The binder covers a surface formed by helices and neighbouring strands of a DUF4286 domain-containing protein from Bacteroidales. Aromatic and aliphatic side chains lie there beside a run of acidic ones. The binder is an antibody Fv, with each chain numbered sequentially.

Target: MIVYNTTFHAHNDAVERFLEWLRAEYIPKATVDGRLSEPRLTLVLNAEESDGRNYSLQFRASDVDTLRAWYEEVGDDLVEEMAKRFGHQVAGFSTLLEEVDL

Starting design: VH: EVKLVESGGGLVKPGGSLKLSCAASGFRFHDLVVSWVRQTPEKRLEWVATIYIQLGLAYSLDSVKGRFTFFRDNARNTLYLQMSSLRSEDTAMYFCSRSSRKDKENYWGQGTLVTVSS VL: DVLMTQTPLSLPVGLGDQASISCRSSQSLLNKDGNYRLEWYLQKPGQSPKLLIYKESNRSSGVPDRFSGSGSGTDFTLKISRVEAEDLGVYYCFQNLLDNSTFGGGTKLEIK

Modelled complex:
Amino acid sequence: MIVYNTTFHAHNDAVERFLEWLRAEYIPKATVDGRLSEPRLTLVLNAEESDGRNYSLQFRASDVDTLRAWYEEVGDDLVEEMAKRFGHQVAGFSTLLEEVDL
Amino acid sequence: EVKLVESGGGLVKPGGSLKLSCAASGFRFHDLVVSWVRQTPEKRLEWVATIYIQLGLAYSLDSVKGRFTFFRDNARNTLYLQMSSLRSEDTAMYFCSRSSRKDKENYWGQGTLVTVSS
Amino acid sequence: DVLMTQTPLSLPVGLGDQASISCRSSQSLLNKDGNYRLEWYLQKPGQSPKLLIYKESNRSSGVPDRFSGSGSGTDFTLKISRVEAEDLGVYYCFQNLLDNSTFGGGTKLEIK
Repeated sequence: MIVYNTTFHAHNDAVERFLEWLRAEYIPKATVDGRLSEPRLTLVLNAEESDGRNYSLQFRASDVDTLRAWYEEVGDDLVEEMAKRFGHQVAGFSTLLEEVDL
Repeated sequence: EVKLVESGGGLVKPGGSLKLSCAASGFRFHDLVVSWVRQTPEKRLEWVATIYIQLGLAYSLDSVKGRFTFFRDNARNTLYLQMSSLRSEDTAMYFCSRSSRKDKENYWGQGTLVTVSS
Repeated sequence: DVLMTQTPLSLPVGLGDQASISCRSSQSLLNKDGNYRLEWYLQKPGQSPKLLIYKESNRSSGVPDRFSGSGSGTDFTLKISRVEAEDLGVYYCFQNLLDNSTFGGGTKLEIK
């Protein structure tokens, strides 16, 4: 299983609007066909003051080829829409993780 | 304006290493899908790799797997290609290119020459 | 790997003539979305390749309408209705259906 993790930095004046959009649009659209599943949205805890908050959004996928196909068919549109809506107020960085047995 | 610029080519002996750069400007770097394509001295074009910057995912030609690795540097809007264990058949002009599944404007850099010779 | 065979290797033409270049793949390039994953590129002397045609028949932005792509299955054709001096160079077909993409060997369009 693959975990698709994106860490978002959202400026303070956009955080509420961004989280609302993630819940209402991004997450439902990303998961509708089941190729991405088990969404987890978490706040990255920091002790220092800043101009924004960091959120981790994770999805599970069966393998990298499934994720590639999802990105080509669905994901690139969602990333483009995020950029149009939030511009410089939200920035993301993604990493792929592979689950290992405990 | 979207622009791609390759750099880092040079002359190297077999078994050596080089690090190529593909610098992007005029759009969001992490939204890119970047391909490396090389042109041999015989003028054949050969696809080398495609990197999904957003995903951190790379597909590459079997003959370069384990020898060529890719690194994203979002701060510099640059994709790096680290080449190691270079062989004479790796001699080529190396281009980076960008494509979008919606807009079929393929942007290409000017290329950077890699020569692997004793 | 999908083998891409271009013919002819060299195509001498007069200015204003029609030109036709063939590309044949070792297997169907039909994607599940109903589109063929076949592209055409032009490389002019001293320049990088430039996209002309994608999805078999769609012209890239800024490509003149004298360029047209056609074909299906494994057989594809690029036509130039009236060759101009700026059209001279090497034409490549390219498939991106599978994980390993491949180019054809190229067709040099040159003046008679």

All structures and binding outcomes here come from computed predictions of the interface, not from measurement. Binder residues are marked heavy or light, and unmarked residues belong to the target. The starting design is the first lead.

## Round 1

Q: What do heavy His30Tyr and Tyr59His do?

A: Predicted affinity holds level, so the lead stays. Heavy Tyr30 gains a hydrogen bond to the Ser94 backbone, while heavy Gln54 loses its bonds to Ser94. In CDR-H2, the shorter heavy His59 still lies against Arg68 but gives up the hydrogen bond to Asp65. Gains and losses may cancel.

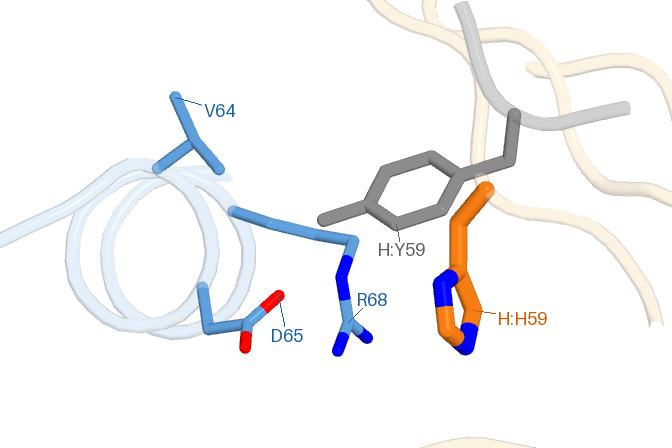
Heavy Tyr59His near Val64, Asp65 and Arg68, with the old side chain gray, the new one orange and target residues blue. Throughout, dashed lines are the polar contacts of just the one model drawn; a bond that most other predictions lack is treated as absent in the text.

## Round 2

Q: How do heavy Gln54Phe and Ser100Arg fare?

A: The pair is predicted to boost binding and becomes the current lead. In CDR-H2, heavy Phe54 trades glutamine's side-chain hydrogen bonds to Tyr4 and Ser94 for packing on Thr6, keeping Tyr71, Val79 and the backbone bond to Ser94. In CDR-H3, heavy Arg100 forms salt bridges with Asp76, Asp77 and Glu80, where serine had no stable contact. Both suit their surroundings, and either could be responsible.

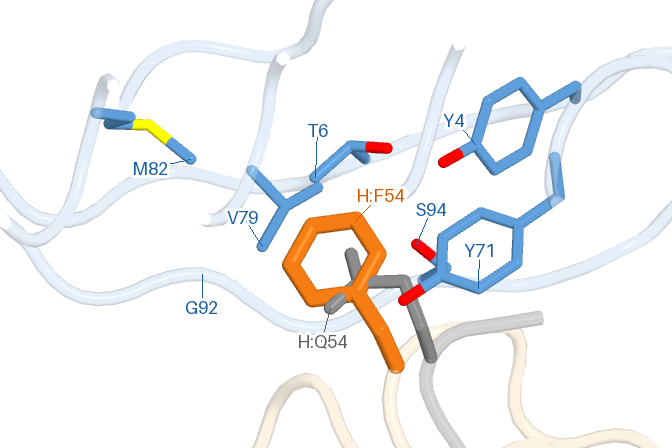
Heavy Gln54Phe among Tyr4, Thr6, Tyr71, Val79 and Ser94.

## Round 3

Q: What follows from heavy Leu55Ile and Gly56Asn with light Asp33Arg?

A: Predicted affinity increases, and all three are carried forward. Heavy Ile55 adds Leu67 to its hydrophobic contacts with Tyr4 and Tyr71. Heavy Asn56 hydrogen-bonds to the Ser94 backbone, which glycine did not engage. In CDR-L1, light Arg33 rests against Glu73, replacing an aspartate that probably repelled it.

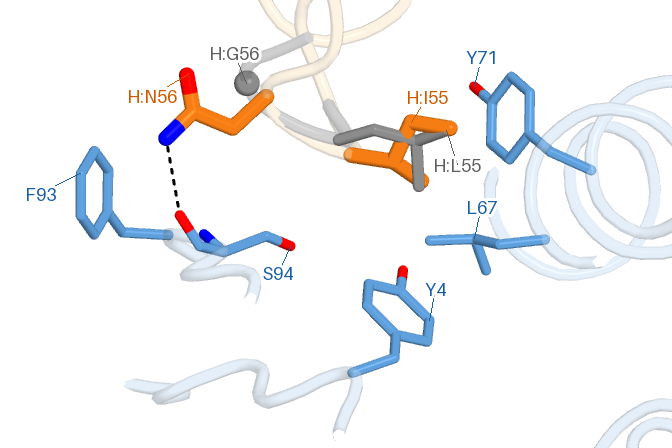
Heavy Leu55Ile and Gly56Asn beside Tyr4, Leu67, Tyr71 and Ser94.

## Round 4

Q: Where do heavy Leu57Phe and Arg101His leave the design?

A: It ranks about even with the current lead, which stands. Heavy Phe57 keeps Leu96 but loses Val64. Heavy His101 stays against Glu72, exchanging arginine's backbone hydrogen bond there and its Glu73 contact for a hydrogen bond to Asp76. The binder also repositions, which blurs each mutation's effect.

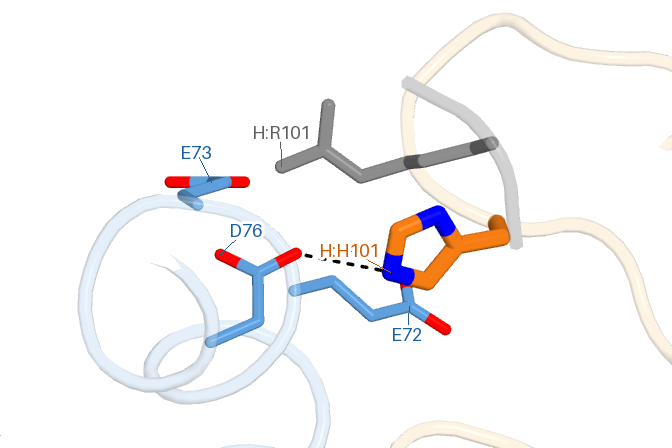
Heavy Arg101His near Glu72, Glu73 and Asp76.

## Round 5

Q: What comes of heavy Arg28Glu, His30Tyr and Phe54Trp?

A: The predicted effect is neutral, and none is kept. Heavy Trp54 leaves Thr6 but reaches Phe8, Met82 and Gly92 and hydrogen-bonds to Tyr4. In CDR-H1, heavy Tyr30 settles against Val79 and Ala83, while heavy Glu28 loses arginine's contact with Ala83. That loss may offset the added packing.

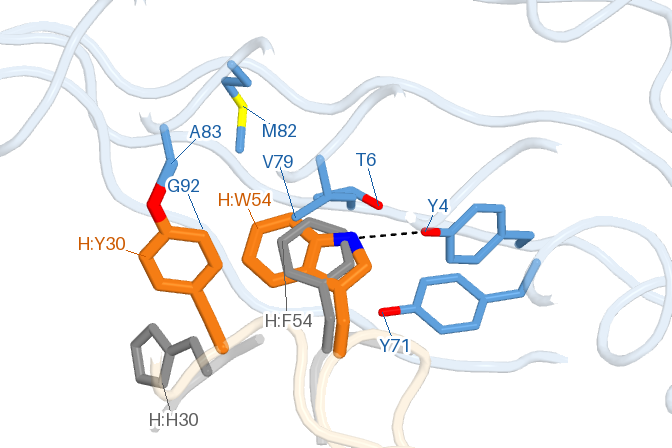
Heavy Phe54Trp and His30Tyr near Tyr4, Tyr71, Val79, Met82 and Ala83.

## Round 6

Q: And heavy Phe54Trp paired with Tyr59Arg?

A: This scores level with the current lead and is set aside. Heavy Trp54 again reaches Phe8 and Gly92 and bonds to Tyr4. Heavy Arg59 loses the Asp65 hydrogen bond and puts positive charge beside Arg68. Tryptophan appears to fit, though any benefit could be masked by its partners in both rounds.

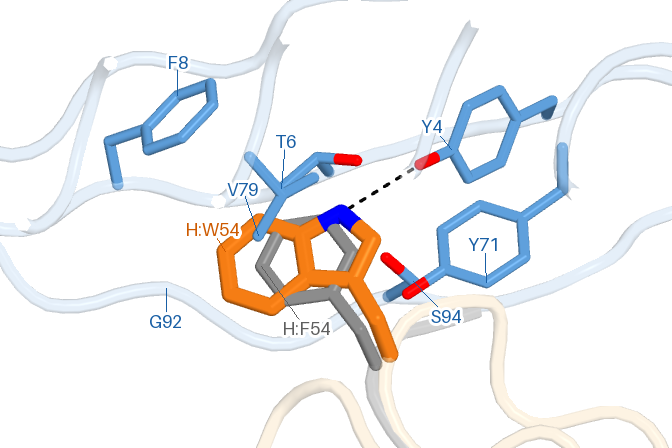
Heavy Phe54Trp among Tyr4, Phe8, Tyr71, Val79 and Gly92.

## Round 7

Q: How does the design respond to heavy Arg101Val and Lys102Asn?

A: Predicted affinity decreases sharply, and both are dropped. Heavy Val101 packs against Tyr71 and Glu72 but loses the hydrogen bond to the Glu72 backbone. Heavy Asn102 only grazes the acidic helix, where lysine formed a salt bridge with Asp77, and the pose moves. Removing positive charge opposite these acids is a plausible cause.

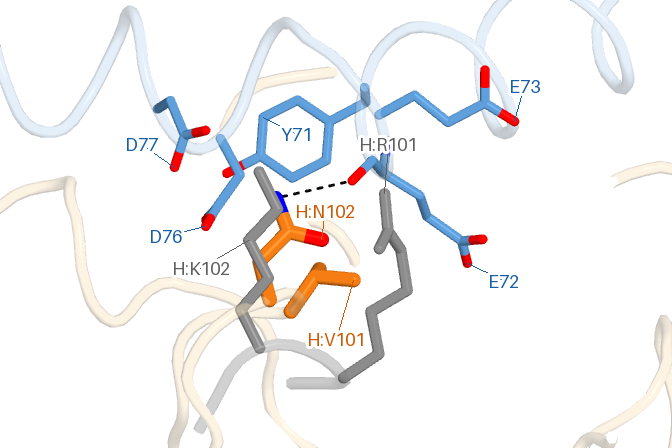
Heavy Lys102Asn and Arg101Val facing Tyr71, Glu72, Asp76 and Asp77.

## Round 8

Q: What is the effect of heavy Asp31Leu with light Asp99Asn?

A: The predicted effect is positive, giving a new lead. Heavy Leu31 packs against Val79 and Glu80, where aspartate made only glancing contact with Tyr71 and Val79. In CDR-L3, light Asn99 hardly engages Asp65 or Arg68, but no longer holds a negative charge near Asp65. Better packing and less repulsion may both contribute.

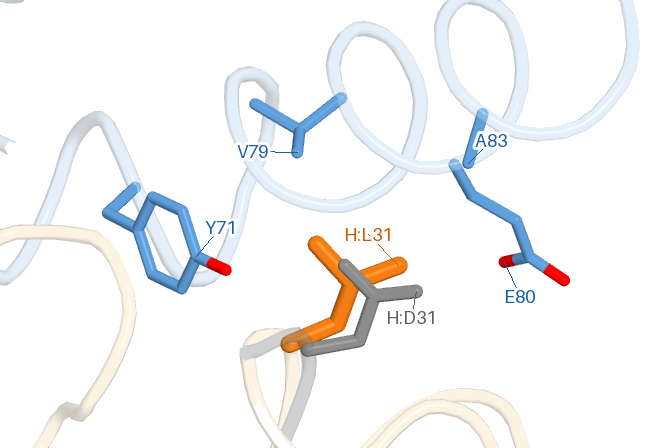
Heavy Asp31Leu near Tyr71, Val79, Glu80 and Ala83.

## Round 9

Q: What happens with heavy Leu31Thr and Ile55Thr?

A: The variant ranks far worse and is discarded. It has no reliable pose, so its contacts are unknown. In the current lead, heavy Leu31 covers Val79, and heavy Ile55 meets Tyr4, Leu67 and Tyr71. Smaller, more polar threonines probably fill these hydrophobic sites poorly.

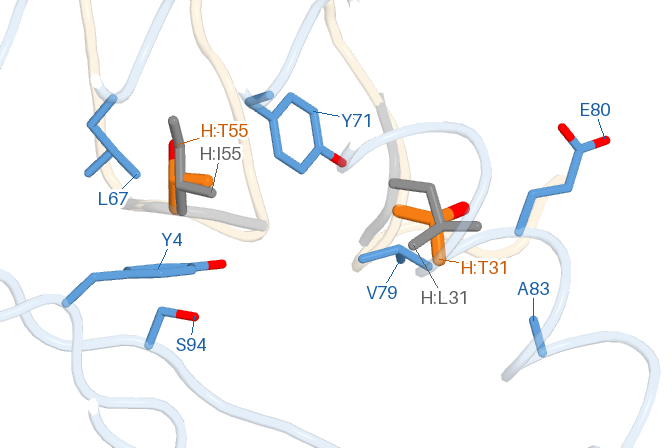
Heavy Ile55Thr and Leu31Thr with Tyr4, Leu67, Tyr71, Val79 and Glu80.

## Round 10

Q: How do heavy Arg101Val and Lys102Asn behave on the updated lead?

A: They are predicted to diminish binding greatly, and the lead is unchanged. The salt bridges from heavy Arg101 to Asp76 and heavy Lys102 to Asp77 vanish, and heavy Asn102 bonds to the Glu73 backbone instead. As the binder shifts, heavy Leu31 leaves Val79, and heavy Phe54 loses Thr6 and Ser94. Lost charge pairing again seems the likely trigger.

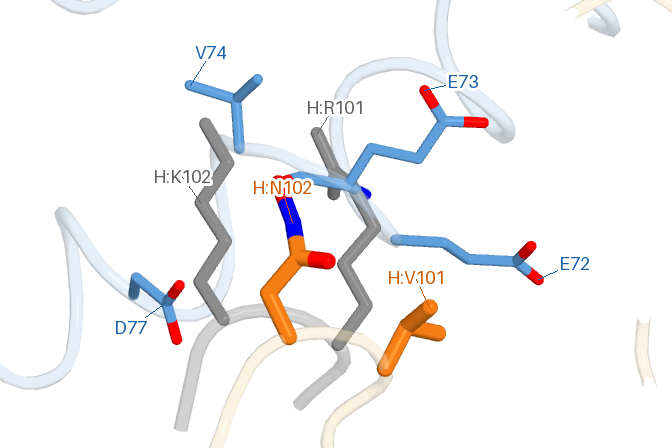
Heavy Lys102Asn and Arg101Val near Glu72, Glu73 and Asp77, with the old binder laid onto the new pose.

## Round 11

Q: What about heavy Asn56Thr with Arg101His?

A: This scores far below the current lead and is not kept. No dependable pose emerges. The mutations remove heavy Asn56, which bonded to the Ser94 backbone, and heavy Arg101, which paired with Asp76. Because heavy His101 was tolerated in round 4, suspicion falls on heavy Thr56, though the backgrounds differ.

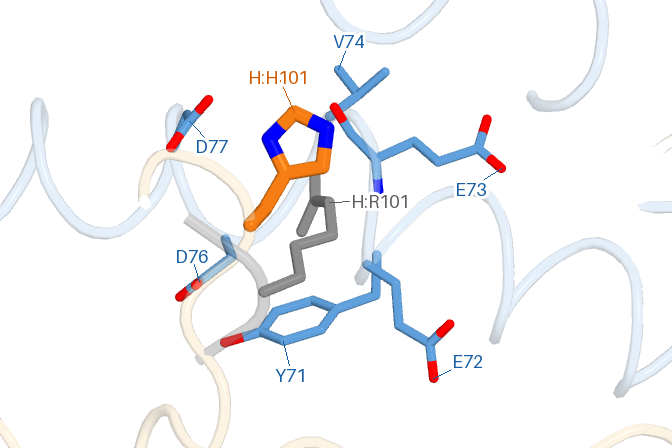
Heavy Arg101His near Glu72, Glu73, Asp76 and Asp77.

## Round 12

Q: How do heavy Arg101Thr and light Asn99Pro compare with the current lead?

A: They rank better and take over as the lead. Heavy Thr101 gives up the Glu72 packing and the Asp76 salt bridge, with no lasting contact in return. Light Pro99 packs against Arg68, which asparagine only brushed, and may also stiffen its loop. Heavy Arg101 is therefore dispensable here, hinting that losing heavy Lys102 mattered more in rounds 7 and 10.

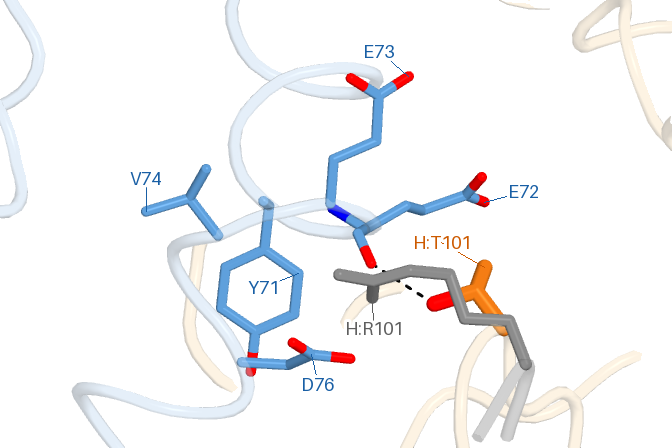
Heavy Arg101Thr near Tyr71, Glu72, Glu73 and Asp76.

## Round 13

Q: What do heavy Phe54Pro and Asn106Gly bring?

A: The predicted effect is negative, so neither is adopted. Heavy Pro54 keeps Tyr71 and the backbone bond to Ser94 but loses Thr6, Val79 and Gly92. Heavy position 106 makes no stable contact before or after. The missing aromatic ring is the likelier cause, although glycine could loosen CDR-H3.

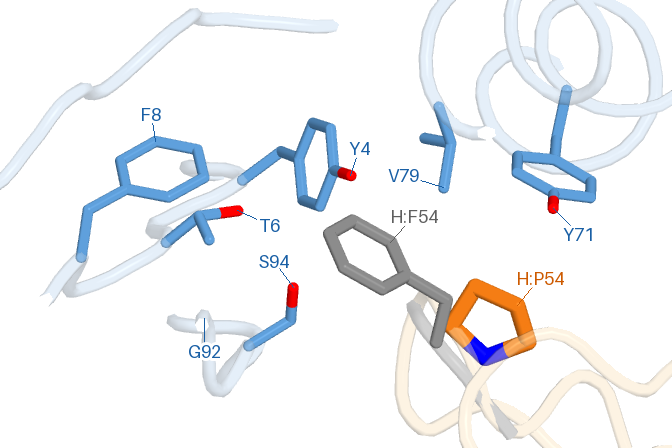
Heavy Phe54Pro among Thr6, Tyr71, Val79, Gly92 and Ser94.

## Round 14

Q: What results from heavy Ser99Tyr and light Lys32Ile?

A: Predicted affinity is essentially unchanged, and the lead remains. Heavy Tyr99 packs against and hydrogen-bonds to Glu72, and light Ile32 meets Arg35, both from previously unengaged positions. Meanwhile heavy Tyr59 and Lys102 lose hydrogen bonds to the backbones of Val64 and Glu73, respectively, perhaps cancelling the gains.

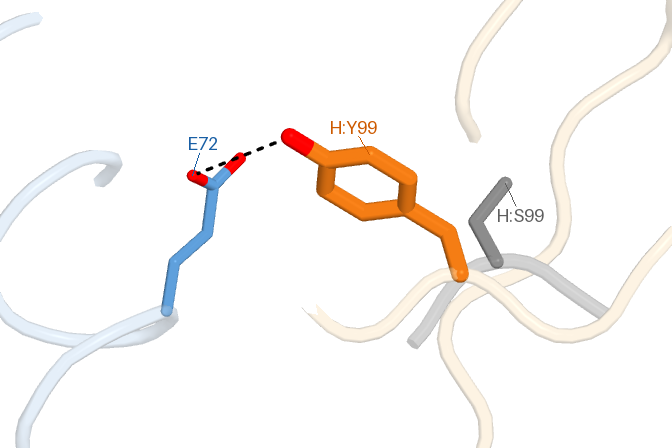
Heavy Ser99Tyr beside Glu72.

## Round 15

Q: How do heavy Tyr52Leu and Phe54Pro do together?

A: The pair ranks much worse and is left behind. Heavy Leu52 still touches Arg68, Tyr71 and Glu72, but lacks the hydroxyl that bonded to Glu72. Heavy Pro54 retains only Tyr71, and heavy Lys102 loses its salt bridge to Asp76. The steeper fall than in round 13 suggests that heavy Tyr52 matters too.

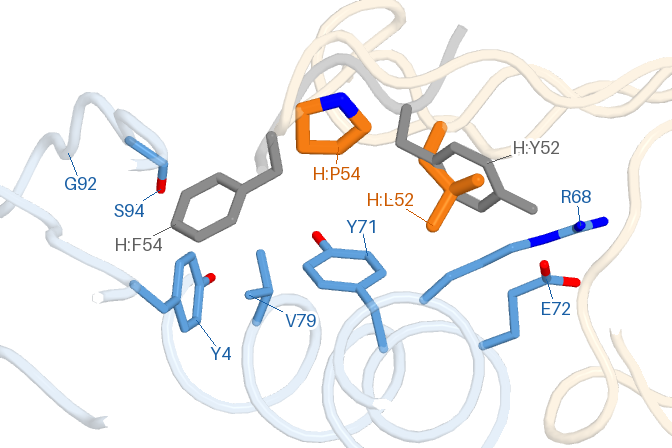
Heavy Phe54Pro and Tyr52Leu near Arg68, Tyr71, Glu72, Val79 and Ser94.

## What the target wants

The best design comes from round 12. It has a confidently predicted interface and ranks far better than the start. It carries heavy Asp31Leu, Gln54Phe, Leu55Ile, Gly56Asn, Ser100Arg and Arg101Thr, plus light Asp33Arg and Asp99Pro.

Final design: VH: EVKLVESGGGLVKPGGSLKLSCAASGFRFHLLVVSWVRQTPEKRLEWVATIYIFINLAYSLDSVKGRFTFFRDNARNTLYLQMSSLRSEDTAMYFCSRSRTKDKENYWGQGTLVTVSS VL: DVLMTQTPLSLPVGLGDQASISCRSSQSLLNKRGNYRLEWYLQKPGQSPKLLIYKESNRSSGVPDRFSGSGSGTDFTLKISRVEAEDLGVYYCFQNLLPNSTFGGGTKLEIK

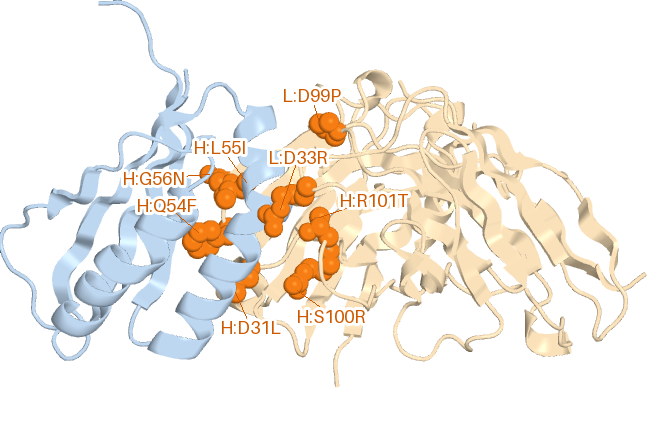
The final complex, with the target pale blue, the binder pale orange and side chains that differ from the start as orange spheres.

Since mutations always came in groups, individual roles are inferred. The predictions favor hydrophobic cover of the patch around Tyr4, Leu67, Tyr71 and Val79, with an aromatic ring at heavy 54 and sizeable aliphatic side chains at heavy 31 and 55. Around it, they favor hydrogen bonds from heavy Tyr52 to Glu72 and from heavy Asn56 to the Ser94 backbone, with light Pro99 against Arg68.

The acidic stretch from Glu73 to Glu80 appears to prefer positive side chains at heavy 100, heavy 102 and light 33, while heavy 101 need not be charged. The predictions disfavor acidic side chains facing Asp65 or Glu73, shrinking the hydrophobic anchors, and neutralizing heavy 101 and 102 together.